The target was the bacterial nucleoid-associated protein A2Y83_04975.

Target sequence: MFNKLKQFKDMRDQAKQMQNALSKETAEGTGAWGKVKVTMDGNMEIIKLEIADEMMANKEKLADGIKDAHKDAMKRIQKIMAKKMQEMGGFGNFPWLS

Starting minibinder: NIVEFMKEVVEEVKKEGPPSPETIEIVKDLISFFEFMLFVMGIMVSTSKSPDEKKKIEKLIKEFEKSRDELEKLLEELEKQ

The two are predicted to dock like this:
């Protein structure tokens, strides 16, 4: 007889597999004409921040550059995650969704 | 239908009696997954150029919200025991 804990575990394992695949995607955004770079992953986490030395001279310009780089990275990672989801077959790979 | 499936699974978990720590963790993991997928589906709606695709995804969003709500309700009940 099929037990319900196995059913839950299978559902959770398939969910983790999908989330893990999407979360591995990364994208780089830039600001301040390339002098600030932000890299984000599919968990929407900043995993790298690069700041050119000359940006340290002006706090407001640095802050604006970081905001711009983050916004650019957000836009890019979102598009990549949507594309990856479709490459993985969308929701059709989960029998419990259909 | 995911909503009907989730209701059945929730009822099976409730019949088991006092929940194991593993069962509680699985419920938490699934809530996290549904929240993550709601975020992804929001992106898909905002980037879609197809009105038919948007409608299908929006319907799925509603079903995921209901399923997430059922799991949250289950978690609250399990943690009271």

All structures and outcomes below were computed, not measured, and remain plausible but untested predictions.

Trial 1 applied E16V+D29T to the starting design, the first baseline. Binder Glu16 in helix 1 had no steady target contact, while Asp29 in helix 2 lay against target Arg12 and formed salt bridges with Arg12 and Lys16. The pair was expected to leave binding about as it was, and was not kept. Val16 made no lasting contact either, and Thr29 exchanged the salt bridges for packing against target Phe8. The charge pairing may have been worth little, or the new packing may have made up for it.

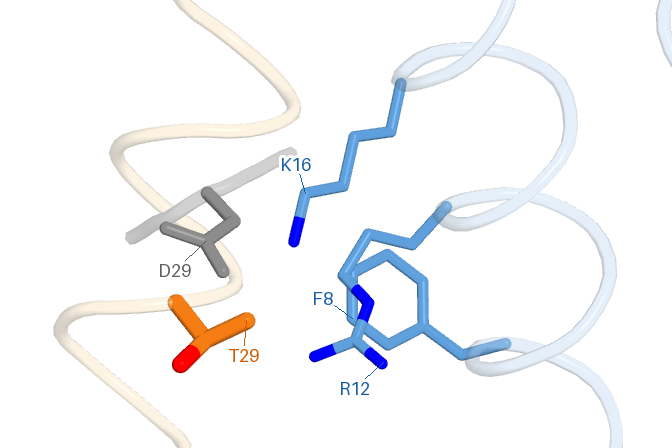
D29T with target Phe8, Arg12 and Lys16, showing the old side chain in gray, the new one in orange and target residues in blue. Throughout, dashed lines are the polar contacts of just the one model drawn; the text goes by what most predictions agree on, which may be fewer bonds.

Trial 2 combined V9F+M44Y+V45A+K56R. Binder Val9 in helix 1 touched target Phe8, and binder Met44 in helix 2 touched target Met85; neighboring Val45 and Lys56 in helix 3 had no regular partner. The variant was predicted to bind more strongly than the baseline, and all four mutations were carried forward. Tyr44 spread across target Met85, Gln86, Gly90 and Phe91, Phe9 met target Met1, and Ala45 and Arg56 stayed out of contact. Binder Val40 also reached target Phe91, and binder Asn1 hydrogen-bonded to the backbone of target Ser98. The broad tyrosine ring plausibly covered this patch better than a slender methionine, although its effect was not isolated.

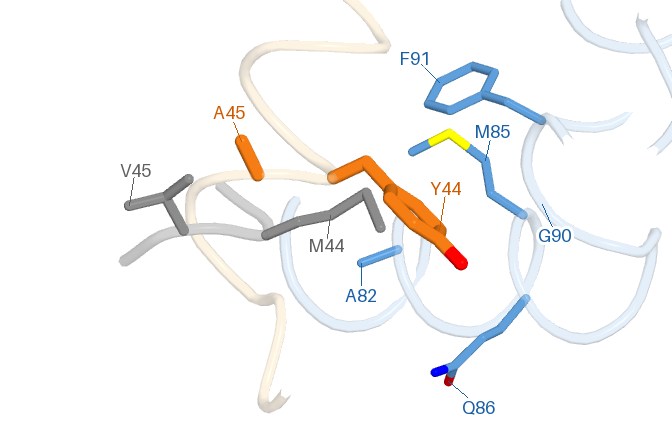
M44Y and V45A with target Ala82, Met85, Gln86, Gly90 and Phe91.

Trial 3 tested E12M+I26V. Binder Glu12 in helix 1 rested on target Met1 and hydrogen-bonded to its backbone, and Ile26 in helix 2 leaned on target Leu5. With these mutations, the modelled association seemed to deteriorate, so the baseline stood. Met12 still touched Met1 but without the hydrogen bond, Val26 still touched Leu5, and binder Phe9 lost target Met1. Either the missing polar bond or the shorter side chain at position 26 could have been responsible.

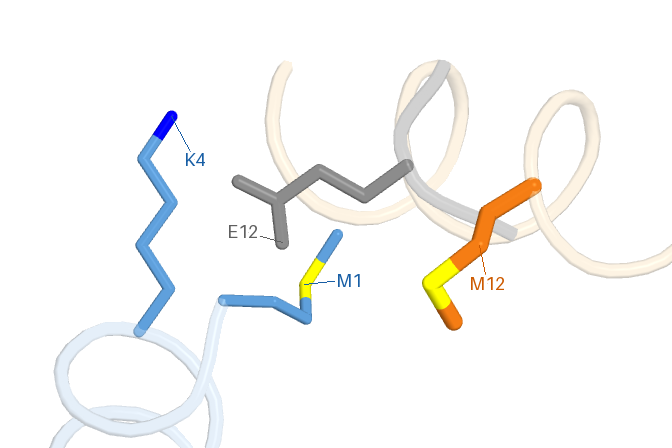
E12M beside target Met1 and Lys4.

Trial 4 made F33W in the middle of helix 2, where binder Phe33 sat among target Phe8, Met11, Arg12, Ala15 and Trp96. F33W was expected to weaken binding greatly and was dropped. Trp33 kept those neighbors and added a hydrogen bond to the Met11 backbone. Elsewhere, binder Asn1 and Ile2 lost their hydrogen bonds to the backbones of target Ser98 and Trp96, and binder Met37 lost target Phe94. The larger ring may have crowded the pocket and displaced the target's C-terminal segment.

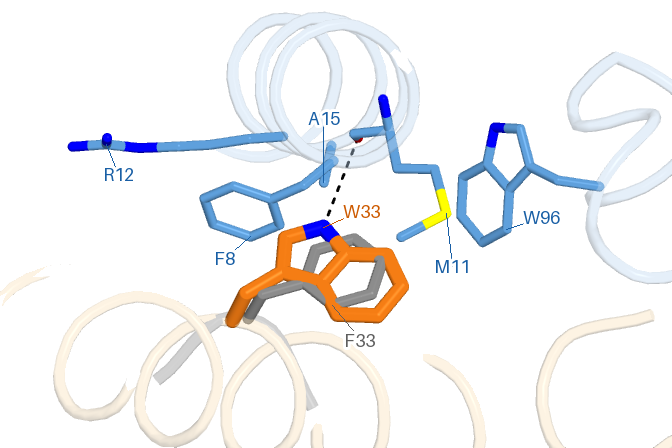
F33W among target Phe8, Met11, Arg12, Ala15 and Trp96.

Trial 5 introduced D29Q. In this baseline, binder Asp29 touched target Phe8 and formed a salt bridge with Arg12. The D29Q variant was predicted to show stronger binding and became the baseline. Gln29 stayed against Phe8 and now hydrogen-bonded to Arg12, while binder Asn1 lost its bond to target Ser98 and binder Ile43 lost target Met44. A longer, neutral side chain probably suited a spot beside an aromatic ring while still offering the arginine a polar partner.

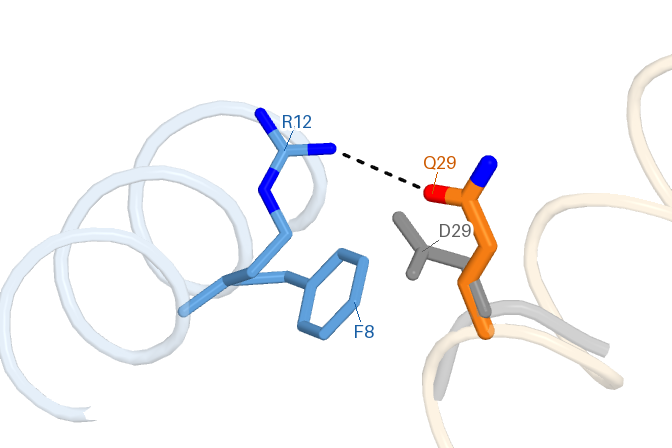
D29Q next to target Phe8 and Arg12.

Trial 6 paired G17N+K80A. Binder Gly17, in the loop after helix 1, and Lys80, near the end of helix 3, had no persistent target contacts. With both changed, the computed association seemed to hold, and the baseline stayed. Neither Asn17 nor Ala80 engaged the target, which likely explained the lack of effect.

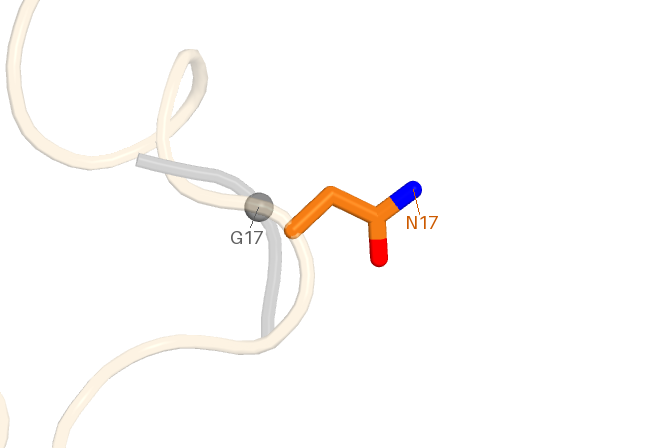
G17N, with no target residue near enough to be drawn.

Trial 7 made F33Y, adding a hydroxyl to the binder ring surrounded by target Phe8, Met11, Arg12, Ala15 and Trp96. F33Y was expected to weaken binding sharply and was discarded. Tyr33 hydrogen-bonded to Trp96 but no longer touched Arg12. In helix 1, binder Ile2 lost target Met11, and binder Phe5 lost target Gln7 and Phe8. As with tryptophan, a new hydrogen bond apparently could not pay for fitting a larger, more polar ring into a mostly nonpolar pocket.

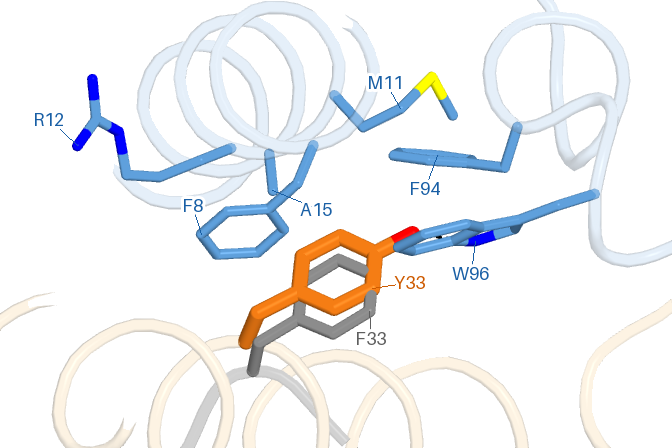
F33Y with target Phe8, Met11, Arg12, Ala15, Phe94 and Trp96.

Trial 8 tested L60F in helix 3, where binder Leu60 lay against target Leu97. The variant was predicted to bind more weakly than the baseline and was not kept. Phe60 still met Leu97, but binder Phe9, Phe33 and Met37 lost target Met1, Arg12 and Phe91, respectively. These scattered losses suggested that the bulkier ring had shifted how the two proteins sat together.

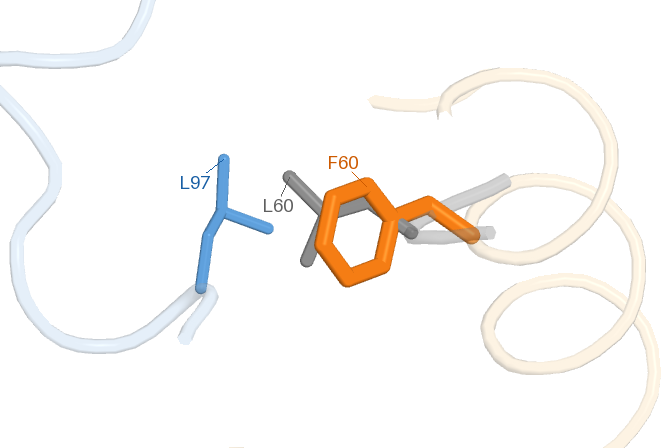
L60F beside target Leu97.

Trial 9 combined I2L+F9L+Q29S+L30F. In helix 1, binder Ile2 touched target Met11 and shared a backbone hydrogen bond with Trp96, while Phe9 touched target Met1. In helix 2, Gln29 and Leu30 both met target Phe8, and Gln29 bonded to Arg12. With this set, the modelled association seemed to deteriorate severely, and none was retained. Leu2 packed against Met11 and Trp96 without the backbone bond, Leu9 had no steady partner, and binder Ile57 lost target Phe91. Ser29 and Phe30 stayed on Phe8, but the bond to Arg12 was gone. The lost hydrogen bonds or the added bulk at position 30 may have mattered; their shares could not be separated.

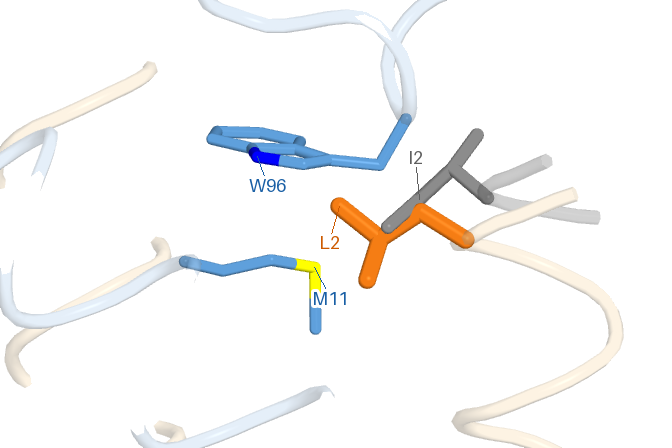
I2L with target Met11 and Trp96.

Trial 10 paired I2V+I57L. Binder Ile2 had its contact with target Met11 and its backbone bond to Trp96, and Ile57 in helix 3 rested on target Phe91. The pair was expected to leave binding essentially unchanged and was not adopted. Val2 preserved both interactions and also packed against Trp96, while Leu57 stayed on Phe91. Binder Met37 gained target Leu97, and binder Phe9 lost target Met1. These similar aliphatic side chains probably did much the same work as the originals.

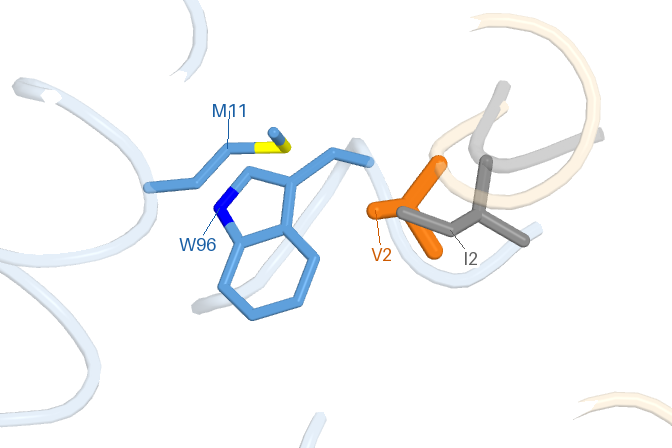
I2V with target Met11 and Trp96.

Trial 11 made F39M+V40A in helix 2. Binder Phe39 touched target Met44 and Met81, and binder Val40 touched target Met18, Met85 and Phe91. The variant was predicted to bind on par with the baseline, which remained in place. Met39 retained only Met81, and Ala40 only Phe91. Binder Phe36 gained target Leu22, while binder Phe9 and Glu12 stopped packing against target Met1. Smaller side chains may have let the helix settle differently, offsetting the packing they gave up.

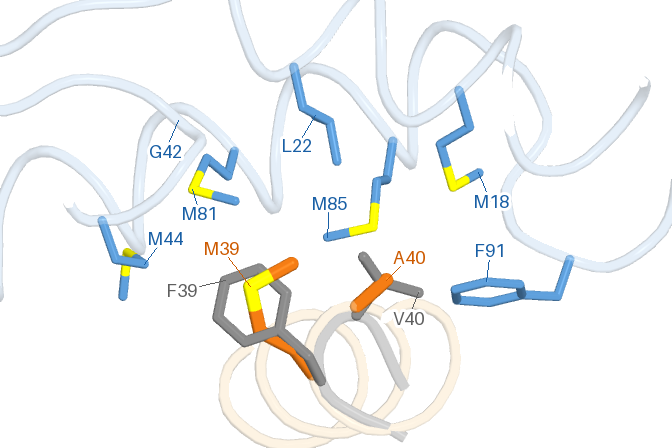
V40A and F39M with target Met18, Leu22, Gly42, Met44, Met81, Met85 and Phe91.

Trial 12 tested V13Y+F33Y. Binder Val13 in helix 1 touched target Met1, and Phe33 occupied its pocket between the target's N-terminal helix and Trp96. With both tyrosines, the computed association seemed to deteriorate greatly, and the pair was dropped. Tyr13 only grazed Met1. Tyr33 left target Phe8, Met11 and Trp96 and lay along Arg12, Ala15, Lys16 and Gln19. Nearby contacts rearranged too: binder Met6 and Phe9 gained target Phe8, while binder Glu8 and Ile26 lost target Lys4 and Leu5. Since F33Y alone had carried a large predicted penalty, it was the likelier cause.

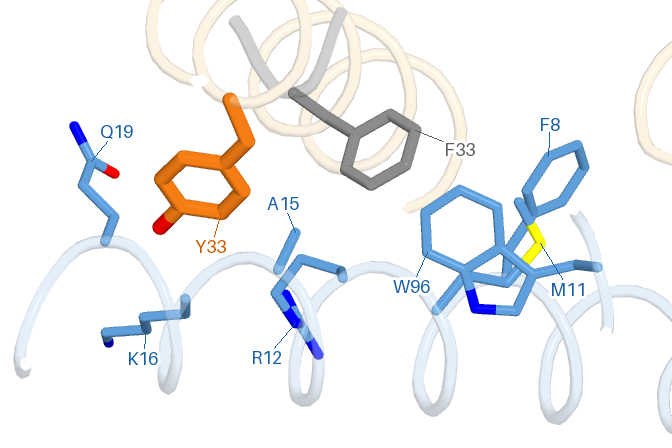
F33Y with target Phe8, Met11, Arg12, Ala15, Lys16, Gln19 and Trp96.

Trial 13 reversed a charge in helix 3 with E65K, where binder Glu65 had no stable target contact. E65K was expected to leave binding much as it was, and was not carried forward. Lys65 found no partner either, so the charge here probably mattered little to the interface.

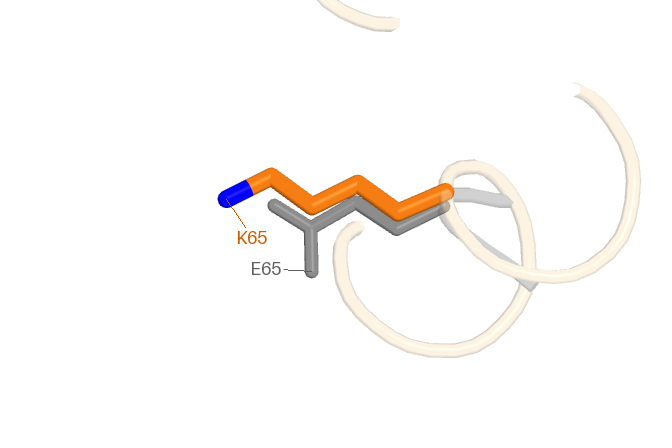
E65K, with no target residue close enough to show.

Trial 14 paired V13D+I26H. Binder Val13 and Ile26 lay against target Met1 and Leu5, respectively. The variant was predicted to bind far more weakly than the baseline and was rejected. Asp13 lost Met1, whereas His26 remained on Leu5. Binder Phe5 moved from target Gln7, Phe8 and Met11 to Leu5, and binder Met37 gained target Leu97. Charged or polar groups facing nonpolar residues may have unseated helix 1, though neither mutation was tested alone.

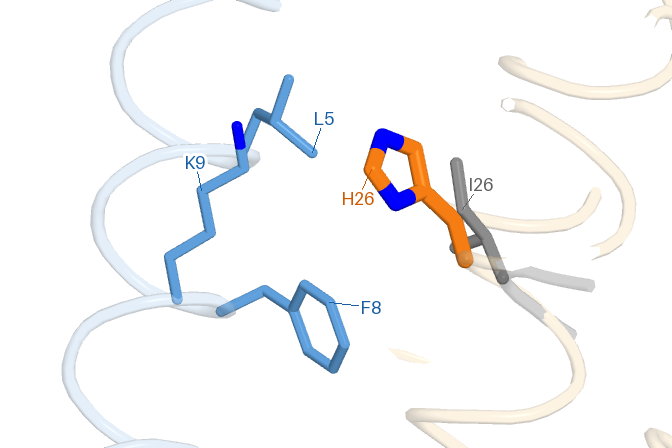
I26H near target Leu5, Phe8 and Lys9.

Trial 15 made I2V by itself, at the binder residue that touched target Met11 and bonded to the Trp96 backbone. With I2V, the modelled association seemed to hold, and the baseline kept Ile2. Val2 again maintained both interactions and added packing against Trp96. Isoleucine and valine both branch at the beta carbon, which may have helped preserve the backbone bond that was absent from the Leu2 variant.

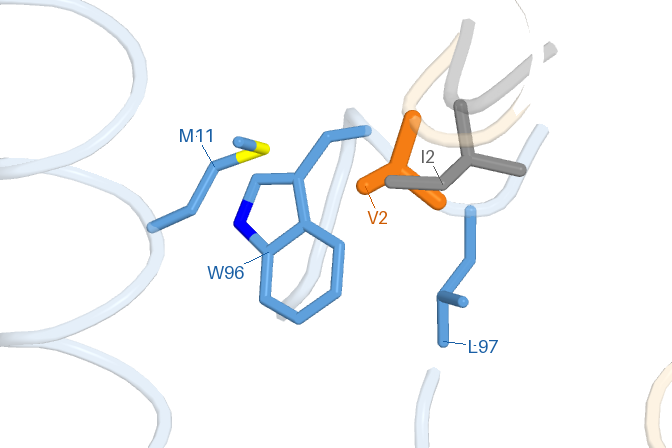
I2V beside target Met11, Trp96 and Leu97.

Trial 16 combined V40A+T47H. Binder Val40 contacted target Met18, Met85 and Phe91, and Thr47, at the end of helix 2, touched target Ala82. The pair was expected to improve binding and entered the baseline. His47 reached target Gln78 and Lys79 as well as Ala82, while Ala40 retained only Phe91. Binder Phe36 again gained target Leu22, and binder Phe9 lost target Met1. Because V40A had brought no predicted gain alongside F39M, the histidine's wider reach over this partly polar surface was a plausible explanation, but the two mutations may have acted together.

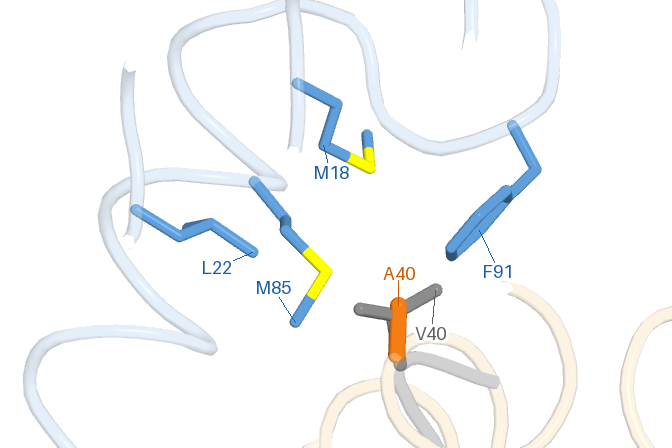
V40A with target Met18, Leu22, Met85 and Phe91.

Trial 17 tested V13I+S48T. In this baseline, neither binder Val13 nor Ser48, in the loop after helix 2, touched the target consistently. The variant was predicted to bind about as well as the baseline and was not kept. Ile13 reached target Met1, while Thr48 stayed free. Packing at the very tip of the target apparently added little.

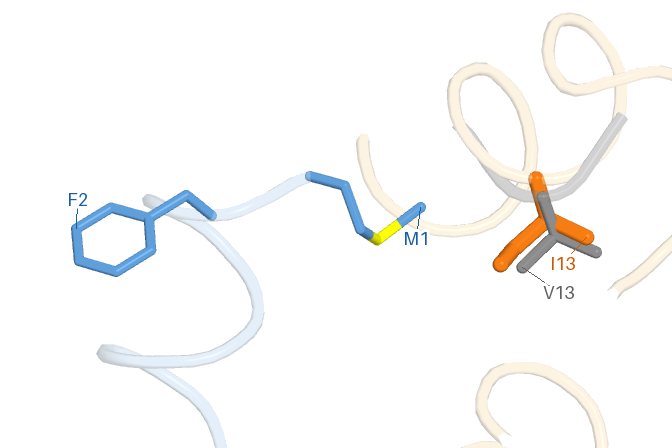
V13I near target Met1 and Phe2.

The best design overall came from trial 16 and carried V9F+D29Q+V40A+M44Y+V45A+T47H+K56R. It was predicted to bind far better than the starting design, with a confidently modelled interface.

Final sequence: NIVEFMKEFVEEVKKEGPPSPETIEIVKQLISFFEFMLFAMGIYASHSKSPDEKKRIEKLIKEFEKSRDELEKLLEELEKQ

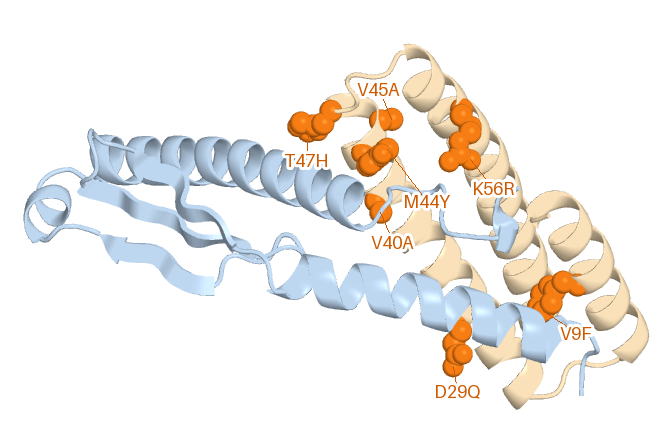
The whole final complex, with the target in pale blue, the binder in pale orange and side chains that differ from the start as orange spheres.

The predictions favored a largely nonpolar face on binder helix 2, with phenylalanine at position 33 among target Phe8, Met11, Arg12, Ala15 and Trp96. Glutamine did best at position 29, touching target Phe8 while bonding to Arg12. Farther along, the favored combinations included a small Ala40 against target Phe91, Tyr44 covering target Met85, Gly90 and Phe91 and hydrogen-bonding to Gln86, and His47 against target Gln78, Lys79 and Ala82. Binder Phe36, Met37, Phe39, Met41 and Ile43 completed that face.

On the flanks, the predictions favored isoleucine or valine at binder position 2, nonpolar residues at 13 and 26, and leucine over phenylalanine at 60. Binder Phe5 lay along the target's N-terminal helix, Glu8 formed a salt bridge with target Lys4, and Phe64 met target Leu97, although none of these was varied. Mutations away from the interface, tried by themselves, made little difference. The changes to avoid were above all a larger or more polar ring at position 33, even one offering a new hydrogen bond, and combinations that put polar groups against target Met1 and Leu5.